# Designing an antibody Fv against a CDGSH iron-sulfur domain-containing protein

The target is a CDGSH iron-sulfur domain-containing protein from Actinomycetota: MSETTEGPTKVTLIPDGPLMVTGEVEICDNDGNVLRTASKISLCRCGHSEIKPYCDGAHKRNNFKA

The starting Fv, numbered sequentially along each chain, is: VH: EVQLVESGGGLVQPGGSLRLSCEASEIPFTELPSNWVRQAPGKGLEWVSIIDMDGDTDYADSVKGRFTISRDNSKNTMYLQMNSLRAEDTAVYYCARGADEKMFIFWGQGTLVTVSS VL: QSVLTQPPSVSAAPGQKVTISCSGSSSNIGRNAVSWYQQLPGTAPKLLIYDNSYRVSGIPDRFSGSKSGTSATLGITGLQTGDEADYYCGTWDDSLDGIVFGGGTKLTVL

Predicted starting complex, target first:
């Protein structure tokens, strides 16, 4: 689901959870190639996701605190 | 432990209604988008509907106006209300979750909906 | 007919290699990340590959993905009888504003 841009892209720190990105973003590889675009996406900050860099709920399984 | 459990499938007549449920065991619906994906017997996969982290919804053209996705965050449960059912809606219905609306890492085991006279 | 085109079936002997193609267009594979799903008989689909070539953690490296232009390929080496399944590609389609899947490929290990 895509949305019209409403201002700056926001990165929200979900307590004990992922980074929630709201706004138009491109996920790029190290060479700068665009792999995917998103307007809402949850990114892993716990380091344990099976689909890095994306959140898969591993923060709950690993009792991540932040 | 099973992450997603669908229920509510069954046999229904054309024009009838049915409500499916998907209970998530760990991750709140406010943290990952959640989807319905269906598979007609012997056929491939077809995306049906999404409810995202903010509660925004979208639908495949084939079900718009007939199906409504919703959720109850206090029960950690997502629903699919299916109205005006047709024979072509016969399928196993899976709930599925990913980091965004474009991939599905978690799948339930599915619930069968049969629309037949 | 599926928006994404896959061969209906492929087969090879244990230990051999197979590739499964997925052909799309500039509105889907050409612009968007491709995922691959395995569906073992009687089970739900399972994500193998995301973002064209990235394996889900725990998936053996004998599974690989790639994309070129408007086509994607799943490669499987060292075939085992446990790999017998239906395989689906999936991606976003900008024109349809939604997810599209290939029609599926049945892999038989002979």
């Amino acid at each position: 689901m895509s949305e019209t841009t409403e201002g700056p892209t926001k990165v929200t720190l979900i307590p004990d959870g992922p980074l929630m990105v709201t706004g138009e973003v491109e996920i790029c590889d190290n060479d700068g190639n665009v792999l995917r675009t998103a307007s809402k996406i949850s990114l892993c900050r716990c380091g344990h996701s099976e689909i890095k860099p994306y959140c898969d709920g591993a923060h709950k399984r690993n009792n991540f605190k932040a | 432990e099973v992450q997603l459990v669908e229920s509510g499938g069954g046999l229904v007549q054309p024009g009838g209604s049915l409500r499916l449920s998907c209970e998530a065991s760990e991750i709140p619906f406010t943290e990952l988008p959640s989807n319905w994906v269906r598979q007609a017997p012997g056929k491939g996969l077809e995306w049906v509907s999404i409810i995202d982290m903010d509660g925004d919804t979208d639908y495949a053209d084939s079900v718009k106006g007939r199906f409504t996705i919703s959720r109850d965050n206090s029960k950690n449960t997502m629903y699919l209300q299916m109205n005006s059912l047709r024979a072509e809606d016969t399928a196993v219905y899976y709930c599925a979750r990913g980091a965004d609306e474009k991939m599905f890492i978690f799948w339930g085991q599915g619930t069968l909906v049969t629309v037949s006279s | 007919q599926s928006v994404l085109t896959q061969p209906p079936s492929v087969s090879a002997a244990p230990g051999q290699k197979v590739t499964i193609s997925c052909s799309g267009s500039s509105s889907n594979i050409g612009r968007n990340a491709v995922s691959w799903y395995q569906q073992l008989p009687g089970t739900a689909p399972k994500l193998l590959i995301y973002d064209n070539s990235y394996r889900v953690s725990g998936i053996p490296d004998r599974f690989s993905g790639s994309k070129s232009g408007t086509s994607a390929t799943l490669g499987i080496t060292g075939l085992q009888t446990g790999d017998e399944a239906d395989y689906y590609c999936g991606t976003w389609d900008d024109s349809l504003d939604g997810i599209v899947f290939g029609g599926g490929t049945k892999l038989t290990v002979l």

Every structure and binding outcome here comes from computation, not experiment.

## The first heavy-chain loops and CDR-L2

Round 1. Heavy I27 rests against target G57 and K60, and heavy D54 forms a salt bridge with target K40. Would heavy I27Y with heavy D54E disrupt binding?

Result: No, predicted binding looks undisturbed, and the starting design remains the parent sequence. The tyrosine keeps the isoleucine's partners. The longer glutamate only grazes target K40, and heavy D56 loses its salt bridge there too, suggesting that this lysine does not need every nearby acid.

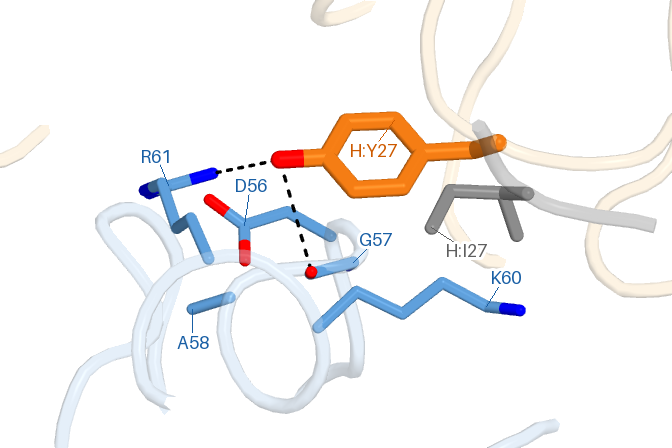
Heavy I27Y near target G57 and K60, with the old side chain gray, the new one orange and target residues blue. Each close-up shows one of several predicted models, with close polar atoms joined by dashes; some don't hold up in repeat predictions, and the text doesn't count them.

Round 2. Light S57 lies against target E50 and shares a backbone hydrogen bond with it, while light W92 brushes target M1. What happens to binding with light S57K and light W92Y?

Result: Predicted binding stays about level, so neither mutation is kept. The lysine preserves the backbone bond but forms no salt bridge with target E50, which may explain why its charge brings no evident gain. The tyrosine has no lasting target contact.

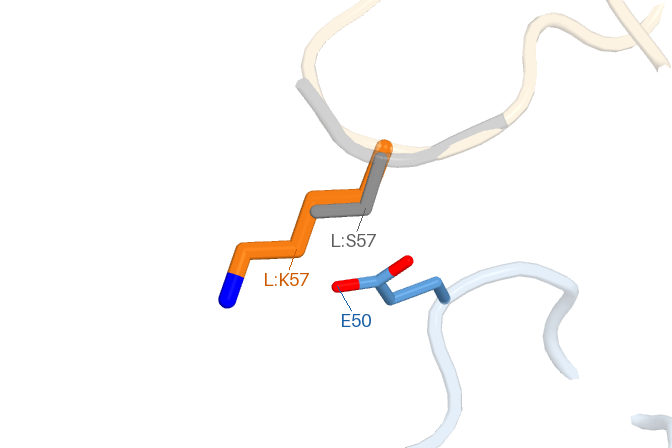
Light S57K beside target E50.

Round 3. Heavy D52 forms a salt bridge with target K40. Light D51 forms one with target R36, hydrogen-bonds to target Y54 and touches target L35. What verdict would you give heavy D52F with light D51Y?

Result: Strongly unfavourable; predicted binding falls far, and the parent sequence stands. The complex cannot be modelled reliably, so the new contacts are unknown. Large rings replace two acids that faced positive charges, making crowding and lost charge pairing plausible causes, but neither mutation can be blamed alone.

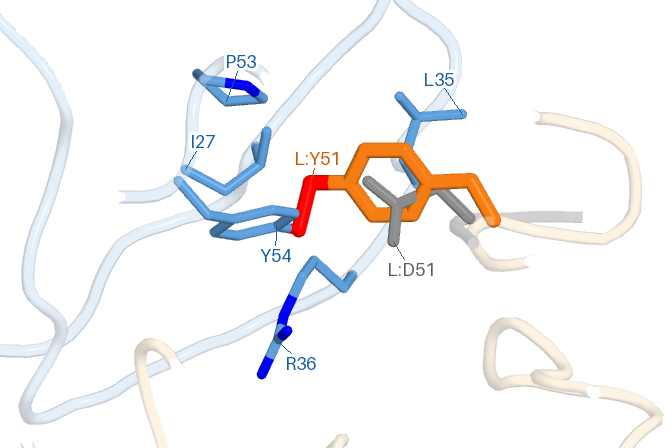
Light D51Y near target L35, R36 and Y54.

## Around target R36, K40 and Y54

Round 4. Heavy E31 touches target I14 and hydrogen-bonds to target H59 and, through backbone, to target S42. Heavy D100 pairs with target R36 and touches target I41. Would heavy E31D with heavy D100I disrupt binding?

Result: No, modelled binding is about the same, and the pair is set aside. The shorter acid at heavy 31 switches to a salt bridge with target K60. The isoleucine nestles against target R36, I41 and Y54, so nonpolar contact may make up for the lost charge pair.

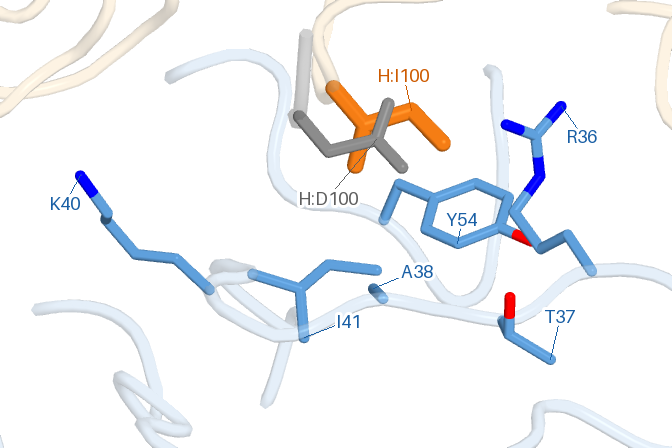
Heavy D100I among target R36, I41 and Y54.

Round 5. Heavy D54 pairs with target K40, and heavy M103 lies against target I51 and Y54. What happens to binding with heavy D54A and heavy M103T?

Result: Binding is predicted to stay level, leaving the parent sequence unchanged. The alanine hardly reaches target K40. The threonine trades methionine's nonpolar contacts for a hydrogen bond to target R36, which heavy D100 now also leans against. Gains and losses may cancel.

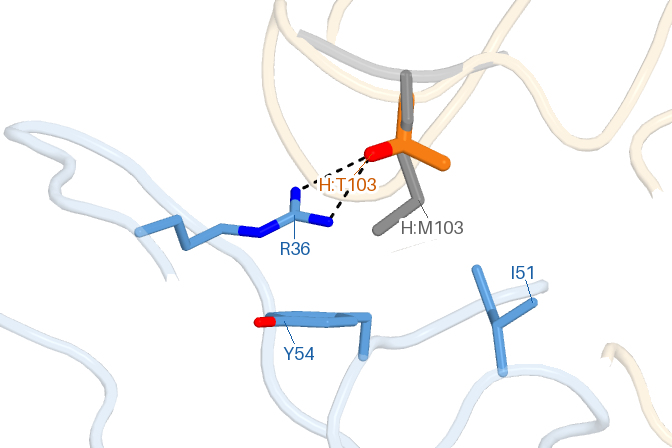
Heavy M103T near target R36, I51 and Y54.

Round 6. Heavy E31 meets target I14, S42 and H59, while light D51 meets target L35, R36 and Y54. What verdict would you give heavy E31T with light D51E?

Result: Neutral; computed binding is flat, and neither is retained. The glutamate reproduces the aspartate's interactions, including the salt bridge, so a slightly longer acid seems to fit. The threonine only skims target H59, suggesting that the original heavy E31 contacts are dispensable.

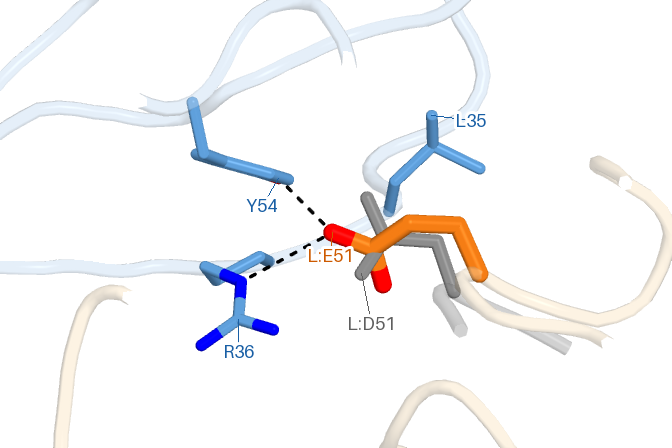
Light D51E with target L35, R36 and Y54.

Round 7. Heavy D100 and light D51 both form salt bridges with target R36. Would heavy D100I with light D51F disrupt binding?

Result: Yes, binding is predicted to weaken, and the pair is dropped. No dependable bound structure emerges. Heavy D100I was tolerated in round 4, so suspicion falls on the ring at light 51, or on removing both acids from target R36 at once.

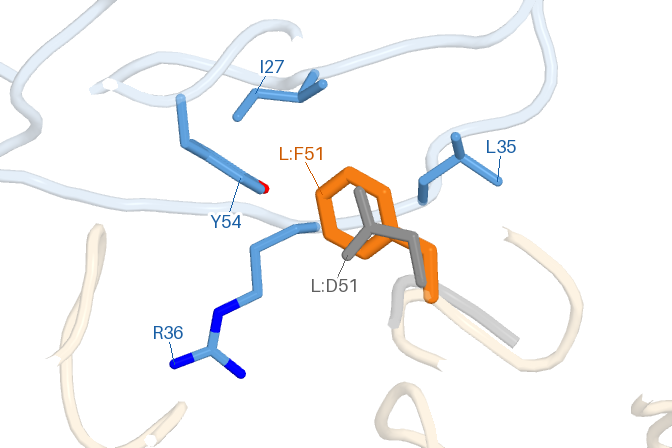
Light D51F near target L35, R36 and Y54.

Round 8. Heavy A99 touches target Y54 and shares a backbone hydrogen bond with target S42. Light V56 lies against target E50 and I51. What happens to binding with heavy A99L and light V56Y?

Result: Predicted binding deteriorates, so the parent sequence stays. The modelled arrangement is too uncertain to show contacts. Both mutations add bulk where small residues already meet the target. Leucine might push the paired backbones apart, though the tyrosine could equally be responsible.

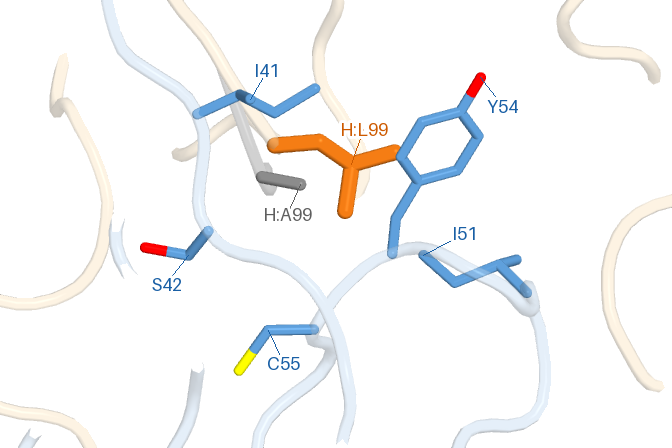
Heavy A99L near target I41, S42 and Y54.

Round 9. Heavy D52 pairs with target K40, and light S57 has a backbone hydrogen bond to target E50. What verdict would you give heavy D52L with light S57G?

Result: Neutral; expected binding hardly moves, and neither is carried forward. The leucine makes only glancing contact with target K40. Glycine keeps the backbone bond, as lysine did, which suggests that the main chain matters most at light 57.

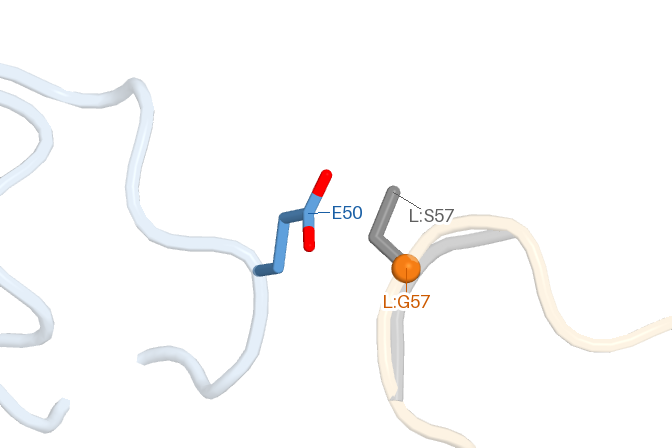
Light S57G beside target E50.

Round 10. Heavy D52 pairs with target K40, while light D51 pairs with target R36 and hydrogen-bonds to target Y54. Would heavy D52Y with light D51V disrupt binding?

Result: No, predicted binding looks undisturbed, and the parent sequence is retained. Both salt bridges vanish, but the tyrosine lies along target K40 and the valine touches target L35 and Y54. Since heavy 52 accepts a ring here and light 51 manages without charge, bulk at light 51 becomes the likelier explanation for rounds 3 and 7.

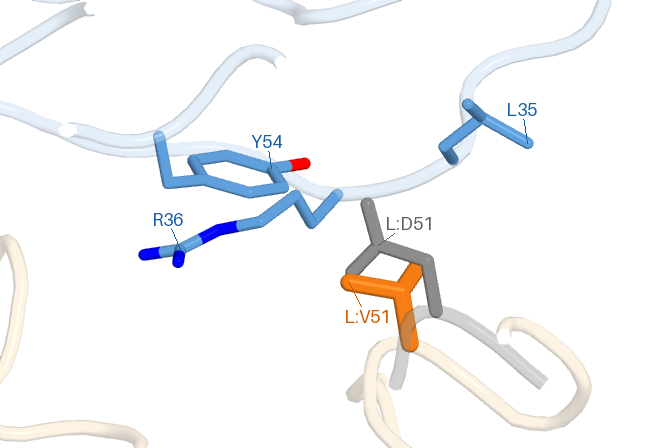
Light D51V near target L35, R36 and Y54.

## CDR-H1 and the target's E50–R61 stretch

Round 11. Heavy L32 sits against target C55 and D56, and heavy I105 touches target I51. What happens to binding with heavy L32E and heavy I105Y?

Result: Predicted binding improves, and this becomes the parent sequence. The tyrosine keeps contact with target I51, reaches target D56 and hydrogen-bonds to target E50. The glutamate only brushes target S42 and C55, while heavy E31 gains target M20 and loses its bond to target H59. A ring with a hydroxyl plausibly suits this mixed nonpolar and acidic patch, although neither mutation is tested alone.

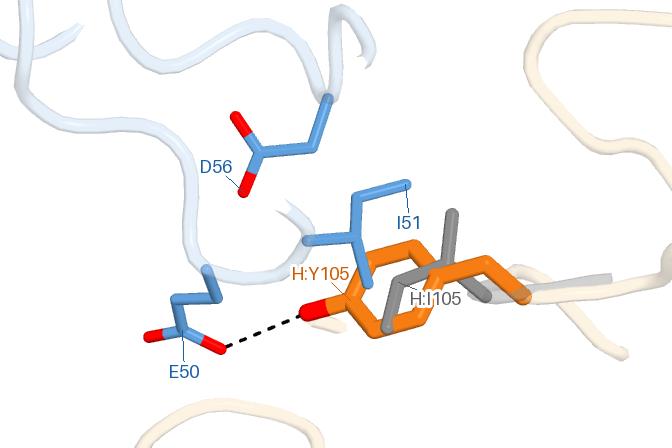
Heavy I105Y with target E50, I51 and D56.

Round 12. Heavy E26 makes a backbone hydrogen bond with target K60, and heavy T30 grazes target M20. What verdict would you give heavy E26G with heavy T30V?

Result: Neutral; modelled binding is flat, and neither is adopted. Glycine preserves the backbone bond, and the valine has no persistent contact. Both side chains appear to contribute little.

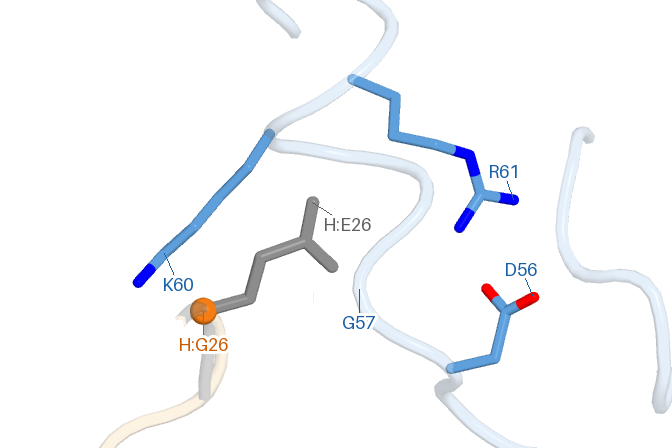
Heavy E26G near target K60 and R61.

Round 13. Light Y50, a framework residue, touches target I51, K52 and Y54 and hydrogen-bonds to the target K52 backbone. Light Y54 rests on target L35. Would light Y50F with light Y54L disrupt binding?

Result: No, computed binding stays about the same, as does the parent sequence. Phenylalanine loses target K52 but still covers target I51 and Y54, and leucine still meets target L35. Nonpolar surface seems to matter more here than either hydroxyl.

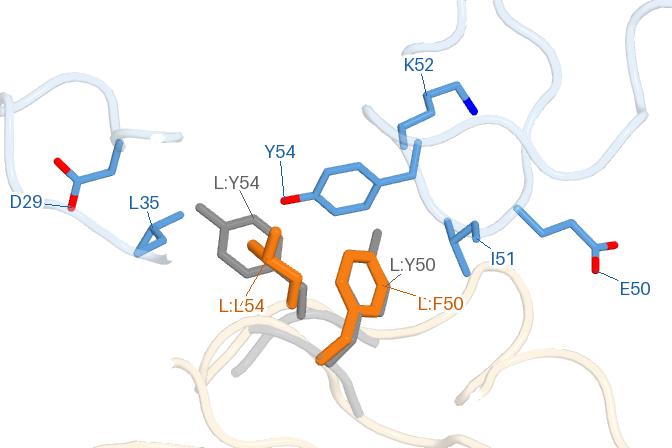
Light Y50F and light Y54L near target L35, I51, K52 and Y54.

Round 14. Heavy E31 now touches target M20 and keeps its backbone bond with target S42, whereas light D94 has no regular partner. What happens to binding with heavy E31I and light D94N?

Result: Binding is expected to stay level, so both are left behind. The isoleucine touches target P18 instead and keeps the backbone bond, while the asparagine makes no stable contact. Heavy 31 again appears permissive.

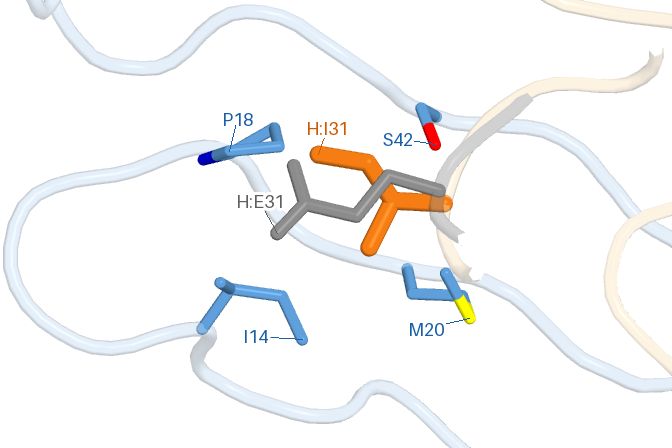
Heavy E31I near target P18, M20 and S42.

Round 15. Heavy T30 skims target M20, and in this parent sequence heavy D52 has no consistent target contact. What verdict would you give heavy T30P with heavy D52T?

Result: Neutral; predicted binding is flat, and the pair is not kept. Neither new residue engages the target steadily, so there was probably little to lose.

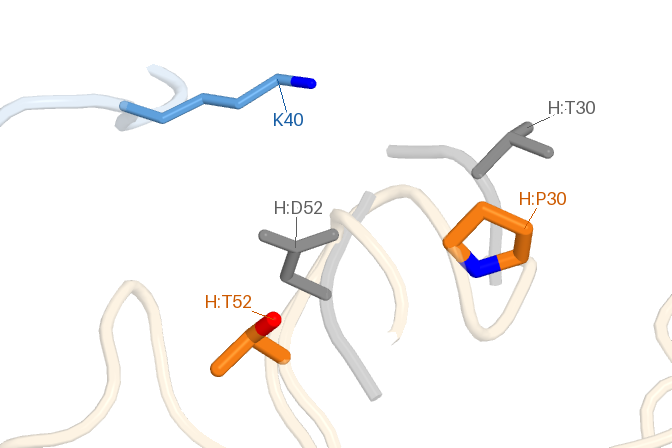
Heavy D52T and heavy T30P, shown with target K40.

## CDR-H3 and the other heavy-chain loops

Round 16. Heavy S34 has no lasting target contact, and heavy M103 lies against target I51 and Y54. Would heavy S34A with heavy M103T disrupt binding?

Result: No, it enhances predicted binding and gives a new parent sequence. The threonine again hydrogen-bonds to target R36, and the alanine stays clear of the target. Heavy E32 and A99 settle against target S42, and heavy D54 against target K40. Heavy M103T brought no gain in round 5, with a different partner mutation and parent sequence, so its bond alone does not explain this. The alanine may subtly reposition the loops.

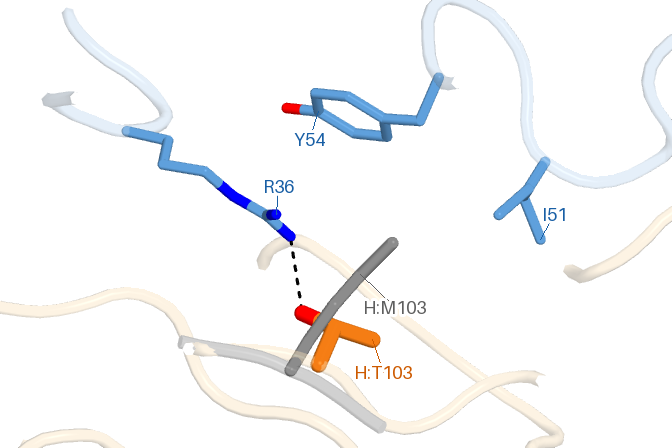
Heavy M103T near target R36, I51 and Y54.

Round 17. Heavy T57 makes no steady contact, and heavy T103 hydrogen-bonds to target R36. What happens to binding with heavy T57I and heavy T103I?

Result: Predicted binding improves, and both mutations are kept. Heavy I103 gives up the hydrogen bond and rests against target Y54, while heavy I57 just reaches target M1. Light A33 gains contact with target R36, and heavy E26 loses a salt bridge with target R61. A compact, branched side chain may suit heavy 103 whether polar or not, but the two mutations' effects cannot be separated.

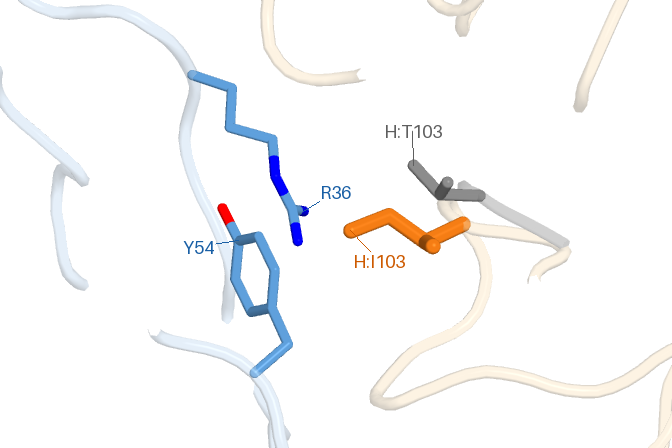
Heavy T103I near target R36 and Y54.

## The whole interface

The round 17 design is the best overall, carrying heavy L32E, S34A, T57I, M103I and I105Y with an unchanged light chain. Its predicted binding is far better than the start's, though its modelled interface is only moderately certain.

Its sequence is: VH: EVQLVESGGGLVQPGGSLRLSCEASEIPFTEEPANWVRQAPGKGLEWVSIIDMDGDIDYADSVKGRFTISRDNSKNTMYLQMNSLRAEDTAVYYCARGADEKIFYFWGQGTLVTVSS VL: QSVLTQPPSVSAAPGQKVTISCSGSSSNIGRNAVSWYQQLPGTAPKLLIYDNSYRVSGIPDRFSGSKSGTSATLGITGLQTGDEADYYCGTWDDSLDGIVFGGGTKLTVL

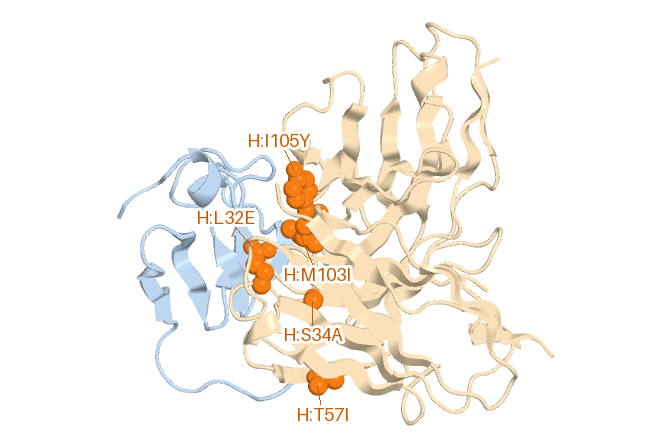
The final complex, with the target pale blue, the binder pale orange and side chains that differ from the start as orange spheres.

The predictions favor a binder that covers target I51 and Y54 with nonpolar or aromatic side chains, led by CDR-H3 and light 50. The best design uses compact isoleucine at heavy 103 and tyrosine at heavy 105, whose hydroxyl can reach target E50. It also has glutamate at heavy 32, alanine at heavy 34 and isoleucine at heavy 57. All arrived in pairs, so their individual worth is uncertain.

Acids at heavy 100 and light 51 face target R36, and those at heavy 52, 54 and 56 face target K40. Individual salt bridges appear replaceable, but keeping some acid beside each charge is prudent. Backbone hydrogen bonds join heavy 99 to target S42, light 57 to target E50 and heavy 26 to target K60, and the latter two tolerate even glycine.

The predictions argue against aromatic rings at light 51, against stripping both acids from target R36, and against enlarging heavy 99 and light 56 together.